# Minibinder variants against UPF0303 protein BK131_25995

The target is UPF0303 protein BK131_25995 from Paenibacillus.

Target sequence: MTEKLKEMQQEEKDLVFGTFDSETALNLGLHLVEEAKRRSQAVTIDITLKGHRLFLHAMEGTHPDNEDWIRRKNNVVNHFSSSSWHTALRMRSENQTLEQDFSLPASDYVLAGGAFPLILKNEGQVGTITVSGLPDEEDHDLVTTAIRSFLLQQE

Starting binder sequence: NRGEMTPAEEREFEEAKERMRRAYEASKEARAGGAPNLPEADEEYHQAYNAYHELEERLRQLYPAQIF

Computed backbone of the complex, before any changes:
């Protein structure tokens, strides 16, 4: 667990952007769709920058509930400034719950993987990059793998 | 007030988790193969996923100190 938490901290240091605008969001969103297709997976994808949704796509086979999952995952990322899976694993290791320890209701927050902070090198977290439709760790792995390969292509 | 899940609650939780895992794998396999049963597999996964998470949320409310 401690080693996994360190890996997730490192992800949040590594997976950062220099710039991010509407064109970046479109290209990243399409990159996420292609990664999901490579894995034979279907997800709903949301990219939000400073409260503005710049990309939303529901792949065939997803369910309308996935947007509510995204909203609740995003609320965790926006509150804790860590990915939703990192927060989930940290709180499990510390025997914490959203409601008892933070007064955050399940109707608006969920400890589920798939939401990652959109981080700018010079501004910190400015948004979220989120998928929903897979089990926790697979949602997280999809989004982080796609961000990592996207950033490598831009070098 | 409550300390830990009962053995029956533990079985129920593990069964819901396993149902969700099986349904997920079936949906993934059906999608990879273009199988005609994909809509049914996706629907079972959706139901199993929600059932698992609803149960997990309820159990965490009842047993906040327990690690899941």
């Amino acid at each position: 667990m401690t080693e996994k938490l360190k890996e997730m901290q490192q992800e949040e240091k590594d997976l950062v952007f220099g710039t991010f605008d509407s064109e970046t969001a479109l290209n990243l969103g399409l990159h996420l769709v292609e990664e999901a297709k490579r894995r034979s997976q279907a997800v709903t994808i949301d990219i939000t920058l400073k409260g503005h949704r710049l990309f939303l796509h529901a792949m065939e086979g997803t369910h309308p509930d996935n947007e509510d999952w995204i909203r609740r995952k995003n609320n965790v990322v926006n509150h804790f400034s860590s990915s939703s899976w990192h927060t989930a694993l940290r709180m499990r290791s510390e025997n914490q719950t959203l409601e008892q320890d933070f007064s955050l209701p399940a109707s608006d927050y969920v400890l589920a993987g798939g939401a990652f902070p959109l981080i700018l090198k010079n501004e910190g977290q400015v948004g979220t990059i989120t998928v929903s439709g897979l089990p926790d760790e697979e949602d997280h792995d999809l989004v982080t793998t796609a961000i990592r390969s996207f950033l490598l292509q831009q070098e | 007030n409550r300390g830990e899940m009962t053995p029956a609650e533990e079985r129920e939780f593990e069964e819901a988790k396993e149902r969700m895992r099986r349904a997920y794998e079936a949906s993934k396999e059906a999608r990879a193969g273009g199988a005609p049963n994909l809509p049914e597999a996706d629907e079972e996964y959706h139901q199993a996923y929600n059932a698992y998470h609803e149960l997990e949320e309820r159990l965490r409310q009842l047993y906040p100190a327990q690690i899941f």

Every structure and outcome here is a computational prediction, with no laboratory measurement behind it.

## Candidate 1: R31N + P64H

Here is the call for R31N + P64H: predicted binding is sharply down from the starting design. Before the change, binder Arg31 in helix 1 rests against target Ser40 and Gln41, and binder Pro64, in the loop after helix 2, meets target Gln100. The mutant has no reliable bound position. Asparagine may be too short to replace arginine, but the two effects cannot be separated.

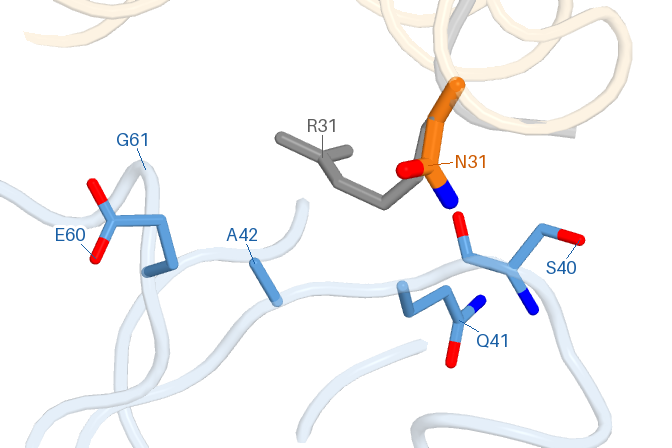
R31N overlaid on the earlier pose near target Ser40 and Gln41, with the old side chain gray, the new one orange and target residues blue. These views use one predicted model apiece and draw its polar contacts as dashes; the description keeps to bonds found in a majority of the models.

## Candidate 2: R2K + F68I

For this binder, R2K + F68I is predicted to help binding. The positions lie in loops at opposite ends of the binder, and neither touches the target consistently before or after, so contacts do not explain the gain. Both mutations enter the parent sequence, the best design so far, on which each new candidate is built.

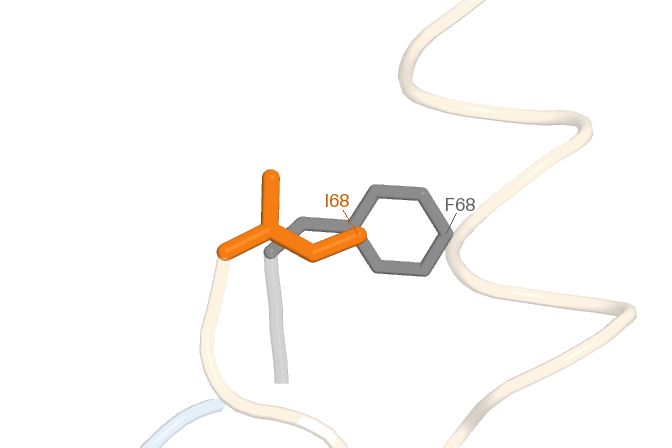
F68I, with no target residue near enough to be drawn.

## Candidate 3: K28L + N50H

In mutant K28L + N50H, modelled target binding is greatly diminished. In the parent sequence, Lys28 in helix 1 leans on target Ser40, while binder Asn50 in helix 2 grazes target Asp65 and Trp69. The mutant cannot be placed with confidence. Either a hydrophobic leucine beside a polar loop or a bulkier ring at position 50 could be responsible.

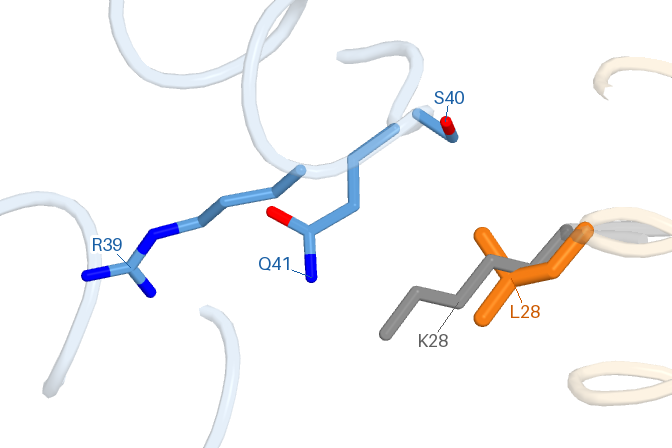
K28L superimposed on the earlier pose, beside target Arg39, Ser40 and Gln41.

## Candidate 4: A65S

Put simply, A65S is expected to make this binder stick to the target less tightly. Ala65, in the binder's C-terminal loop, only brushes target Asn95, and serine does the same. The added hydroxyl gains no hydrogen bond to the target, but the contacts give no clear reason for the loss.

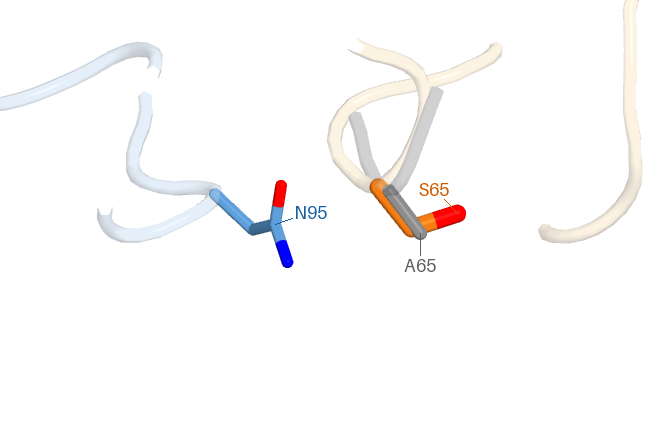
A65S next to target Asn95.

## Candidate 5: K28H

Relative to the parent sequence, K28H is predicted to strongly disfavor complex formation. Binder Lys28 lies against target Ser40, whereas with histidine no dependable complex emerges. This single mutation shows that the position matters in itself, perhaps because a shorter, mostly neutral ring supplies neither lysine's flexible reach nor its charge.

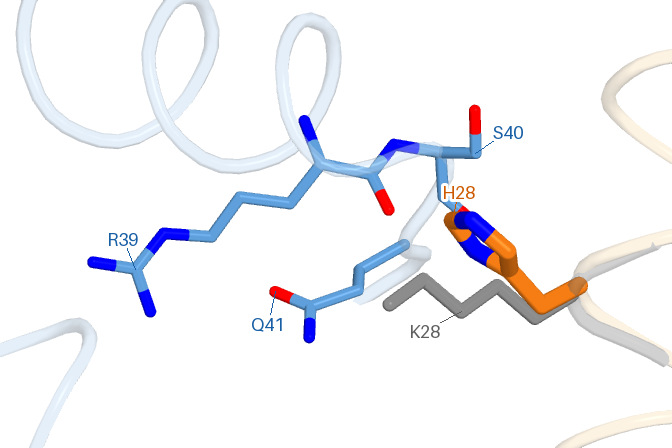
K28H laid onto the earlier pose, with target Arg39, Ser40 and Gln41.

## Candidate 6: N50V

Here is the call for N50V: computed binding is far down. Although binder Asn50 makes only light contact with target Asp65 and Trp69, valine leaves the whole binding arrangement uncertain. A branched, nonpolar side chain may be a poor neighbor for the aspartate, which an amide can hydrogen-bond, as it does in the starting design.

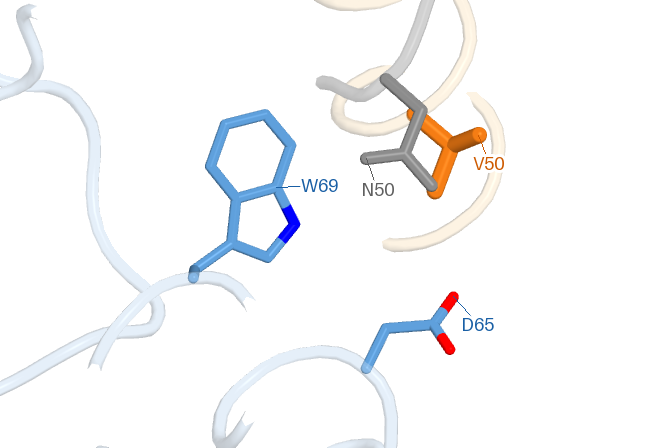
N50V with target Asp65 and Trp69.

## Candidate 7: Y49F + Q66L

For this binder, Y49F + Q66L is predicted to hinder binding severely. Binder Tyr49 in helix 2 sits against target Trp69, while Gln66 in the binder's loop has no lasting target contact. Both mutations remove polar groups, and the pair yields no trustworthy pose. This candidate alone cannot tell us which is responsible.

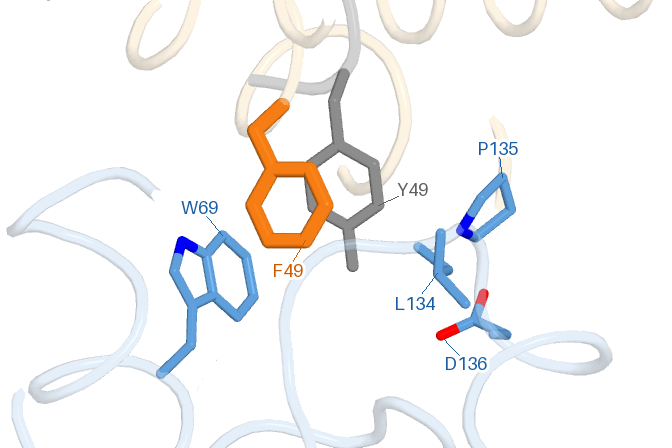
Y49F among target Trp69, Leu134, Pro135 and Asp136.

## Candidate 8: K28Y

Mutant K28Y shows greatly diminished target binding in the prediction. The contact between binder Lys28 and target Ser40 gives way to an unresolved complex. Tyrosine is long and has a polar tip, so those features appear insufficient. Lysine's flexibility or positive charge may be what counts.

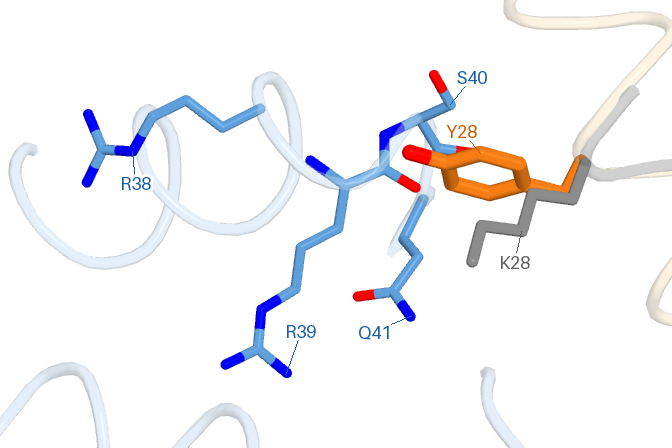
K28Y overlaid on the earlier pose, near target Arg38, Arg39, Ser40 and Gln41.

## Candidate 9: Y24H + H46Q

Put simply, Y24H + H46Q is expected to make the binder hold on far less tightly. Binder Tyr24 in helix 1 hydrogen-bonds to target Gln41 and packs against Leu134, Pro135 and Glu138. Binder His46 in helix 2 hydrogen-bonds to target His63 and Asp65. The mutant has no reliable placement. Both replacements can form hydrogen bonds, so shape and reach probably matter at one or both sites.

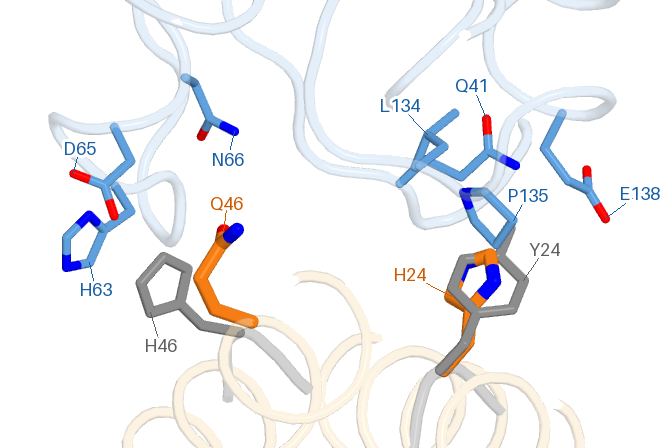
Y24H + H46Q on the earlier pose, with target Gln41, His63, Asp65, Leu134, Pro135 and Glu138.

## Candidate 10: P64Q

Relative to the parent sequence, P64Q seems to disfavor complex formation in the model. Binder Pro64 skims target Asn95, Thr97 and Gln100, whereas glutamine settles against Thr97. Elsewhere, binder His46 loses its hydrogen bond to target His63, and binder Glu56 is no longer near the like-charged target Asp136. The lost bond may outweigh the new packing and the eased repulsion.

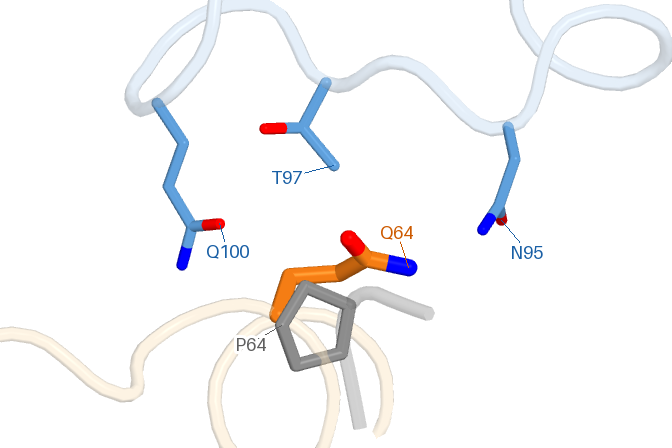
P64Q near target Asn95, Thr97 and Gln100, with the old binder laid onto the new pose.

## Candidate 11: A32L + N50S

Here is the call for A32L + N50S: predicted binding is steeply down. Binder Ala32 in helix 1 just reaches target Ser40, and binder Asn50 lightly touches target Asp65 and Trp69. No convincing complex is modelled for the mutant. Leucine might crowd the target loop, or serine might fall short of its neighbors, but neither effect is isolated.

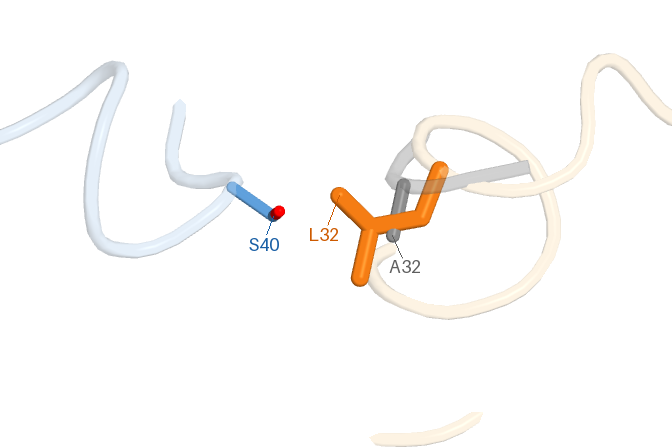
A32L superimposed on the earlier pose beside target Ser40.

## Candidate 12: P64N

For this binder, P64N is predicted to be roughly binding-neutral. Where binder Pro64 makes glancing contact with target Asn95, Thr97 and Gln100, asparagine packs against Asn95 and hydrogen-bonds to its backbone. The new bond may merely offset the loss of proline's rigidity. The parent sequence keeps Pro64.

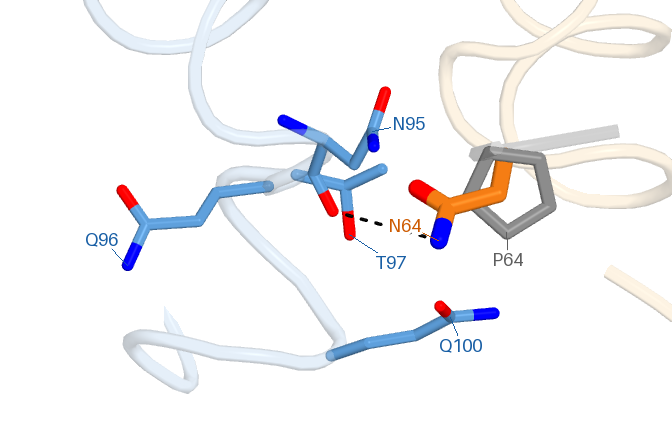
P64N with target Asn95, Gln96, Thr97 and Gln100.

## Candidate 13: Y24N + R60H

In mutant Y24N + R60H, computed target binding is greatly diminished. The binder adopts a different pose. Its Asn24 gives up tyrosine's contacts with target Gln41, Leu134, Pro135 and Glu138, and only grazes Ala42, Gly61 and Gly133. In helix 2, binder Arg60 presses against the like-charged target Arg92, whereas His60 keeps the packing and adds a hydrogen bond. The contacts point to losing Tyr24 as the likelier cause, though the pair cannot establish that.

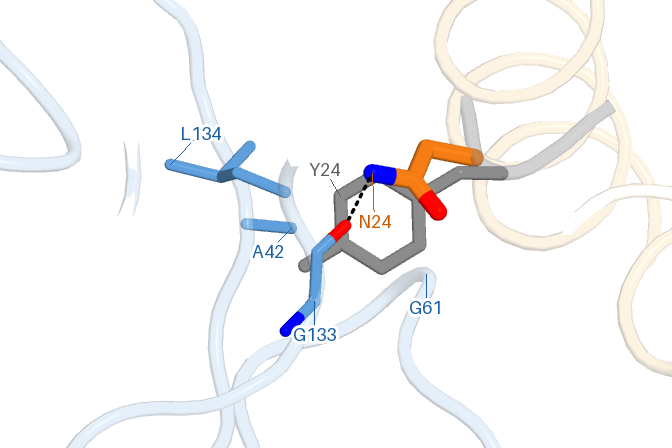
Y24N near target Ala42, Gly61, Gly133 and Leu134, with the old binder overlaid on the new pose.

## Candidate 14: R21Y + R60H

Put simply, R21Y + R60H is expected to make this binder stick more tightly. Binder Arg21 in helix 1 has no stable target contact, but tyrosine lies against target Pro135, a common pairing of rings. Binder His60 still touches target Arg92, and now also meets Thr97 and hydrogen-bonds to the Gln96 backbone.

Replacing arginine with a mostly neutral histidine plausibly relieves repulsion from target Arg92. Binder Glu56 also ceases to sit close to target Asp136. Neither mutation can take sole credit, and both join the parent sequence.

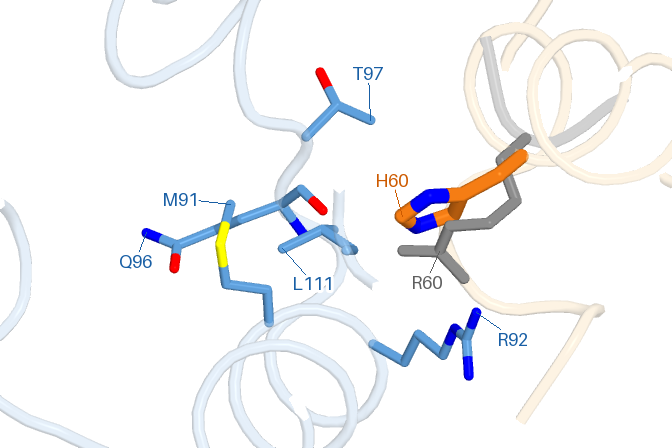
R60H among target Met91, Arg92, Gln96, Thr97 and Leu111.

## Candidate 15: Y24I

Relative to the new parent sequence, Y24I is predicted to strongly disfavor complex formation. Binder Tyr24 hydrogen-bonds to target Gln41 and Glu138 and rests on Leu134, Pro135 and Glu138. Isoleucine only brushes target Ala42, Gly61 and Gly133.

The pose shifts: binder Arg31 loses its packing with target Ser40 and Gln41, and binder His46 its bond to target His63. New contacts from binder Lys17, Met20 and Tyr21 do not compensate. Tyr24's ring and hydroxyl appear to position the wider interface.

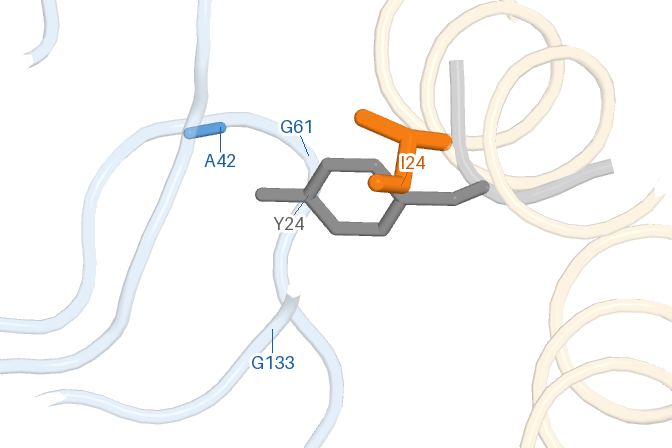
Y24I with target Ala42, Gly61 and Gly133, the old binder superimposed on the new pose.

## Candidate 16: K28E

Here is the call for K28E: modelled binding is sharply down. Binder Lys28 now only skims target Arg39 and Ser40. Glutamate might seem a natural partner for that arginine, yet the mutant has no well-defined bound position. Lysine is again preferred, for reasons its sparse contacts do not reveal.

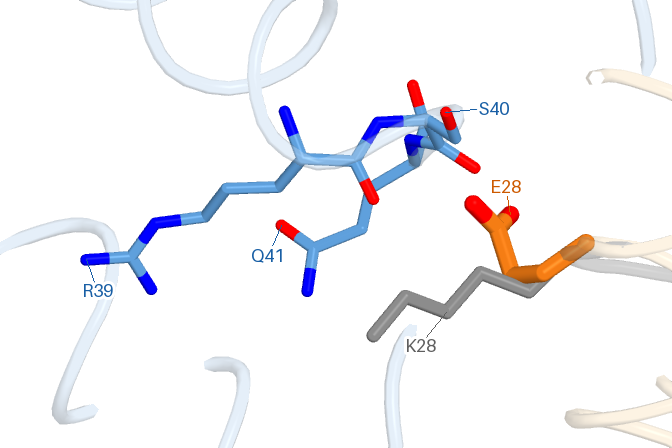
K28E laid onto the earlier pose, beside target Arg39, Ser40 and Gln41.

## Candidate 17: Y49F

For this binder, Y49F is predicted to help binding. Binder Phe49 keeps tyrosine's packing against target Trp69, suggesting that the hydroxyl is dispensable. The gain itself is not evident from the contacts: binder Tyr24 loses its hydrogen bond to target Glu138, and binder Arg31 and Pro64 lose packing with target Gln41 and Asn95, respectively.

Y49F joins the parent sequence. The result casts suspicion on Q66L in candidate 7, although the parent sequence has changed in between.

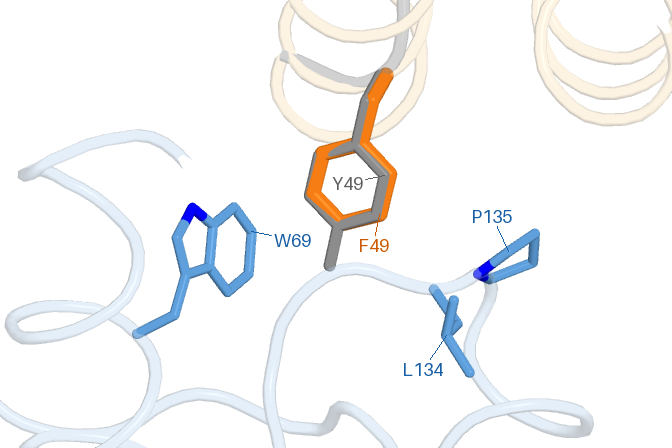
Y49F beside target Trp69, Leu134 and Pro135.

## Candidate 18: N50E

Mutant N50E has diminished target binding in the prediction. Binder Asn50 touches target Asp65 and Trp69 lightly, while glutamate packs against Trp69 and hydrogen-bonds to it. However, it also brings a negative charge close to Asp65, and binder Arg31 loses its hydrogen bond to the target Ser40 backbone. These costs probably exceed the benefit.

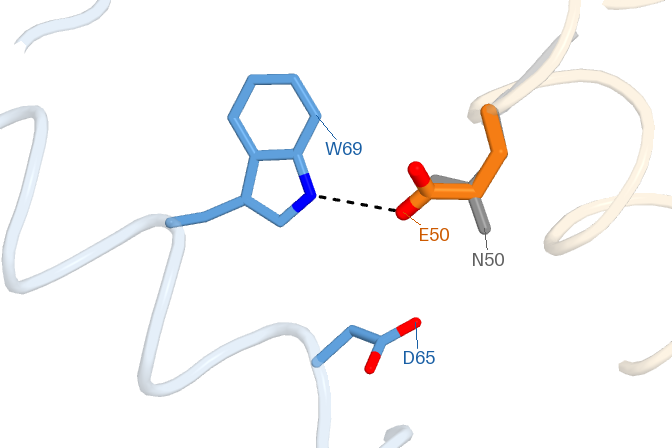
N50E with target Asp65 and Trp69.

## Candidate 19: F49L

Relative to the parent sequence, F49L seems to disfavor the modelled complex. Binder Phe49 rests on target Trp69, but leucine loses that contact and only grazes target Gly133, Leu134 and Pro135. Binder Tyr24 also loses its packing with target Leu134, though binder Arg31 regains contact with target Gln41. An aromatic ring appears to suit the tryptophan better than an aliphatic side chain does.

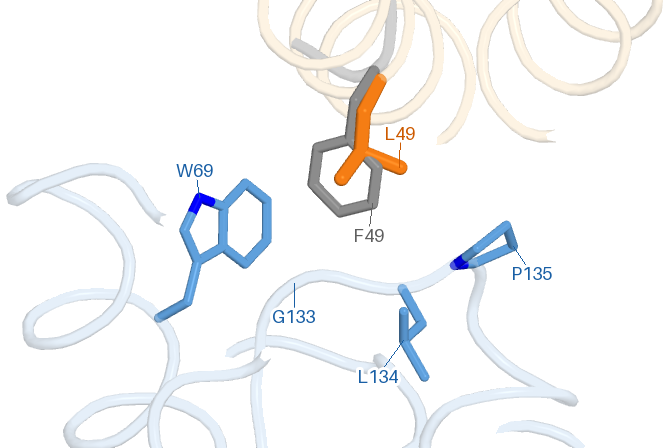
F49L near target Trp69, Gly133, Leu134 and Pro135.

## The resulting design: R2K + R21Y + Y49F + R60H + F68I

Candidate 17 is the best overall, with predicted binding far better than that of the starting design.

Final binder sequence: NKGEMTPAEEREFEEAKERMYRAYEASKEARAGGAPNLPEADEEYHQAFNAYHELEERLHQLYPAQII

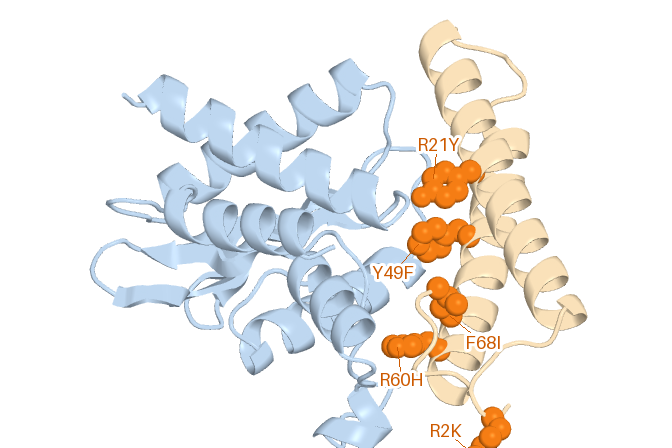
The whole final complex, with the target pale blue, the binder pale orange and side chains that differ from the start as orange spheres.

## What this target wants from a binder

On binder helix 1, the predictions favor tyrosine at 24, whose ring covers target Leu134, Pro135 and Glu138 while it hydrogen-bonds to Gln41. Binder Met20 and Tyr21 add packing around target Pro135, and the long binder Arg31 reaches the target Ser40 backbone. Position 28 favors lysine despite its slight contact.

On helix 2, they favor rings facing target Trp69: phenylalanine at binder position 49, supported by His53. Binder Tyr45 and His46 supply hydrogen bonds to the target Gly133 backbone and Asp65, respectively, and a small neutral amide suits position 50. Binder Glu56 forms a salt bridge with target Arg92, while the mostly neutral binder His60 engages target Gln96 and Thr97. Beyond them, the binder Gln61 backbone bonds to target Gln100, and the small binder Ala65 sits against target Asn95. Several of these residues are never varied alone, so their roles rest mainly on the modelled structure.

The predictions argue against shrinking binder Tyr24, replacing Lys28, or putting leucine at 49, valine or glutamate at 50, glutamine at 64 or serine at 65. They also suggest keeping like charges away from target Asp65 and Arg92, and avoiding new contacts that come at the expense of those positioning the helices.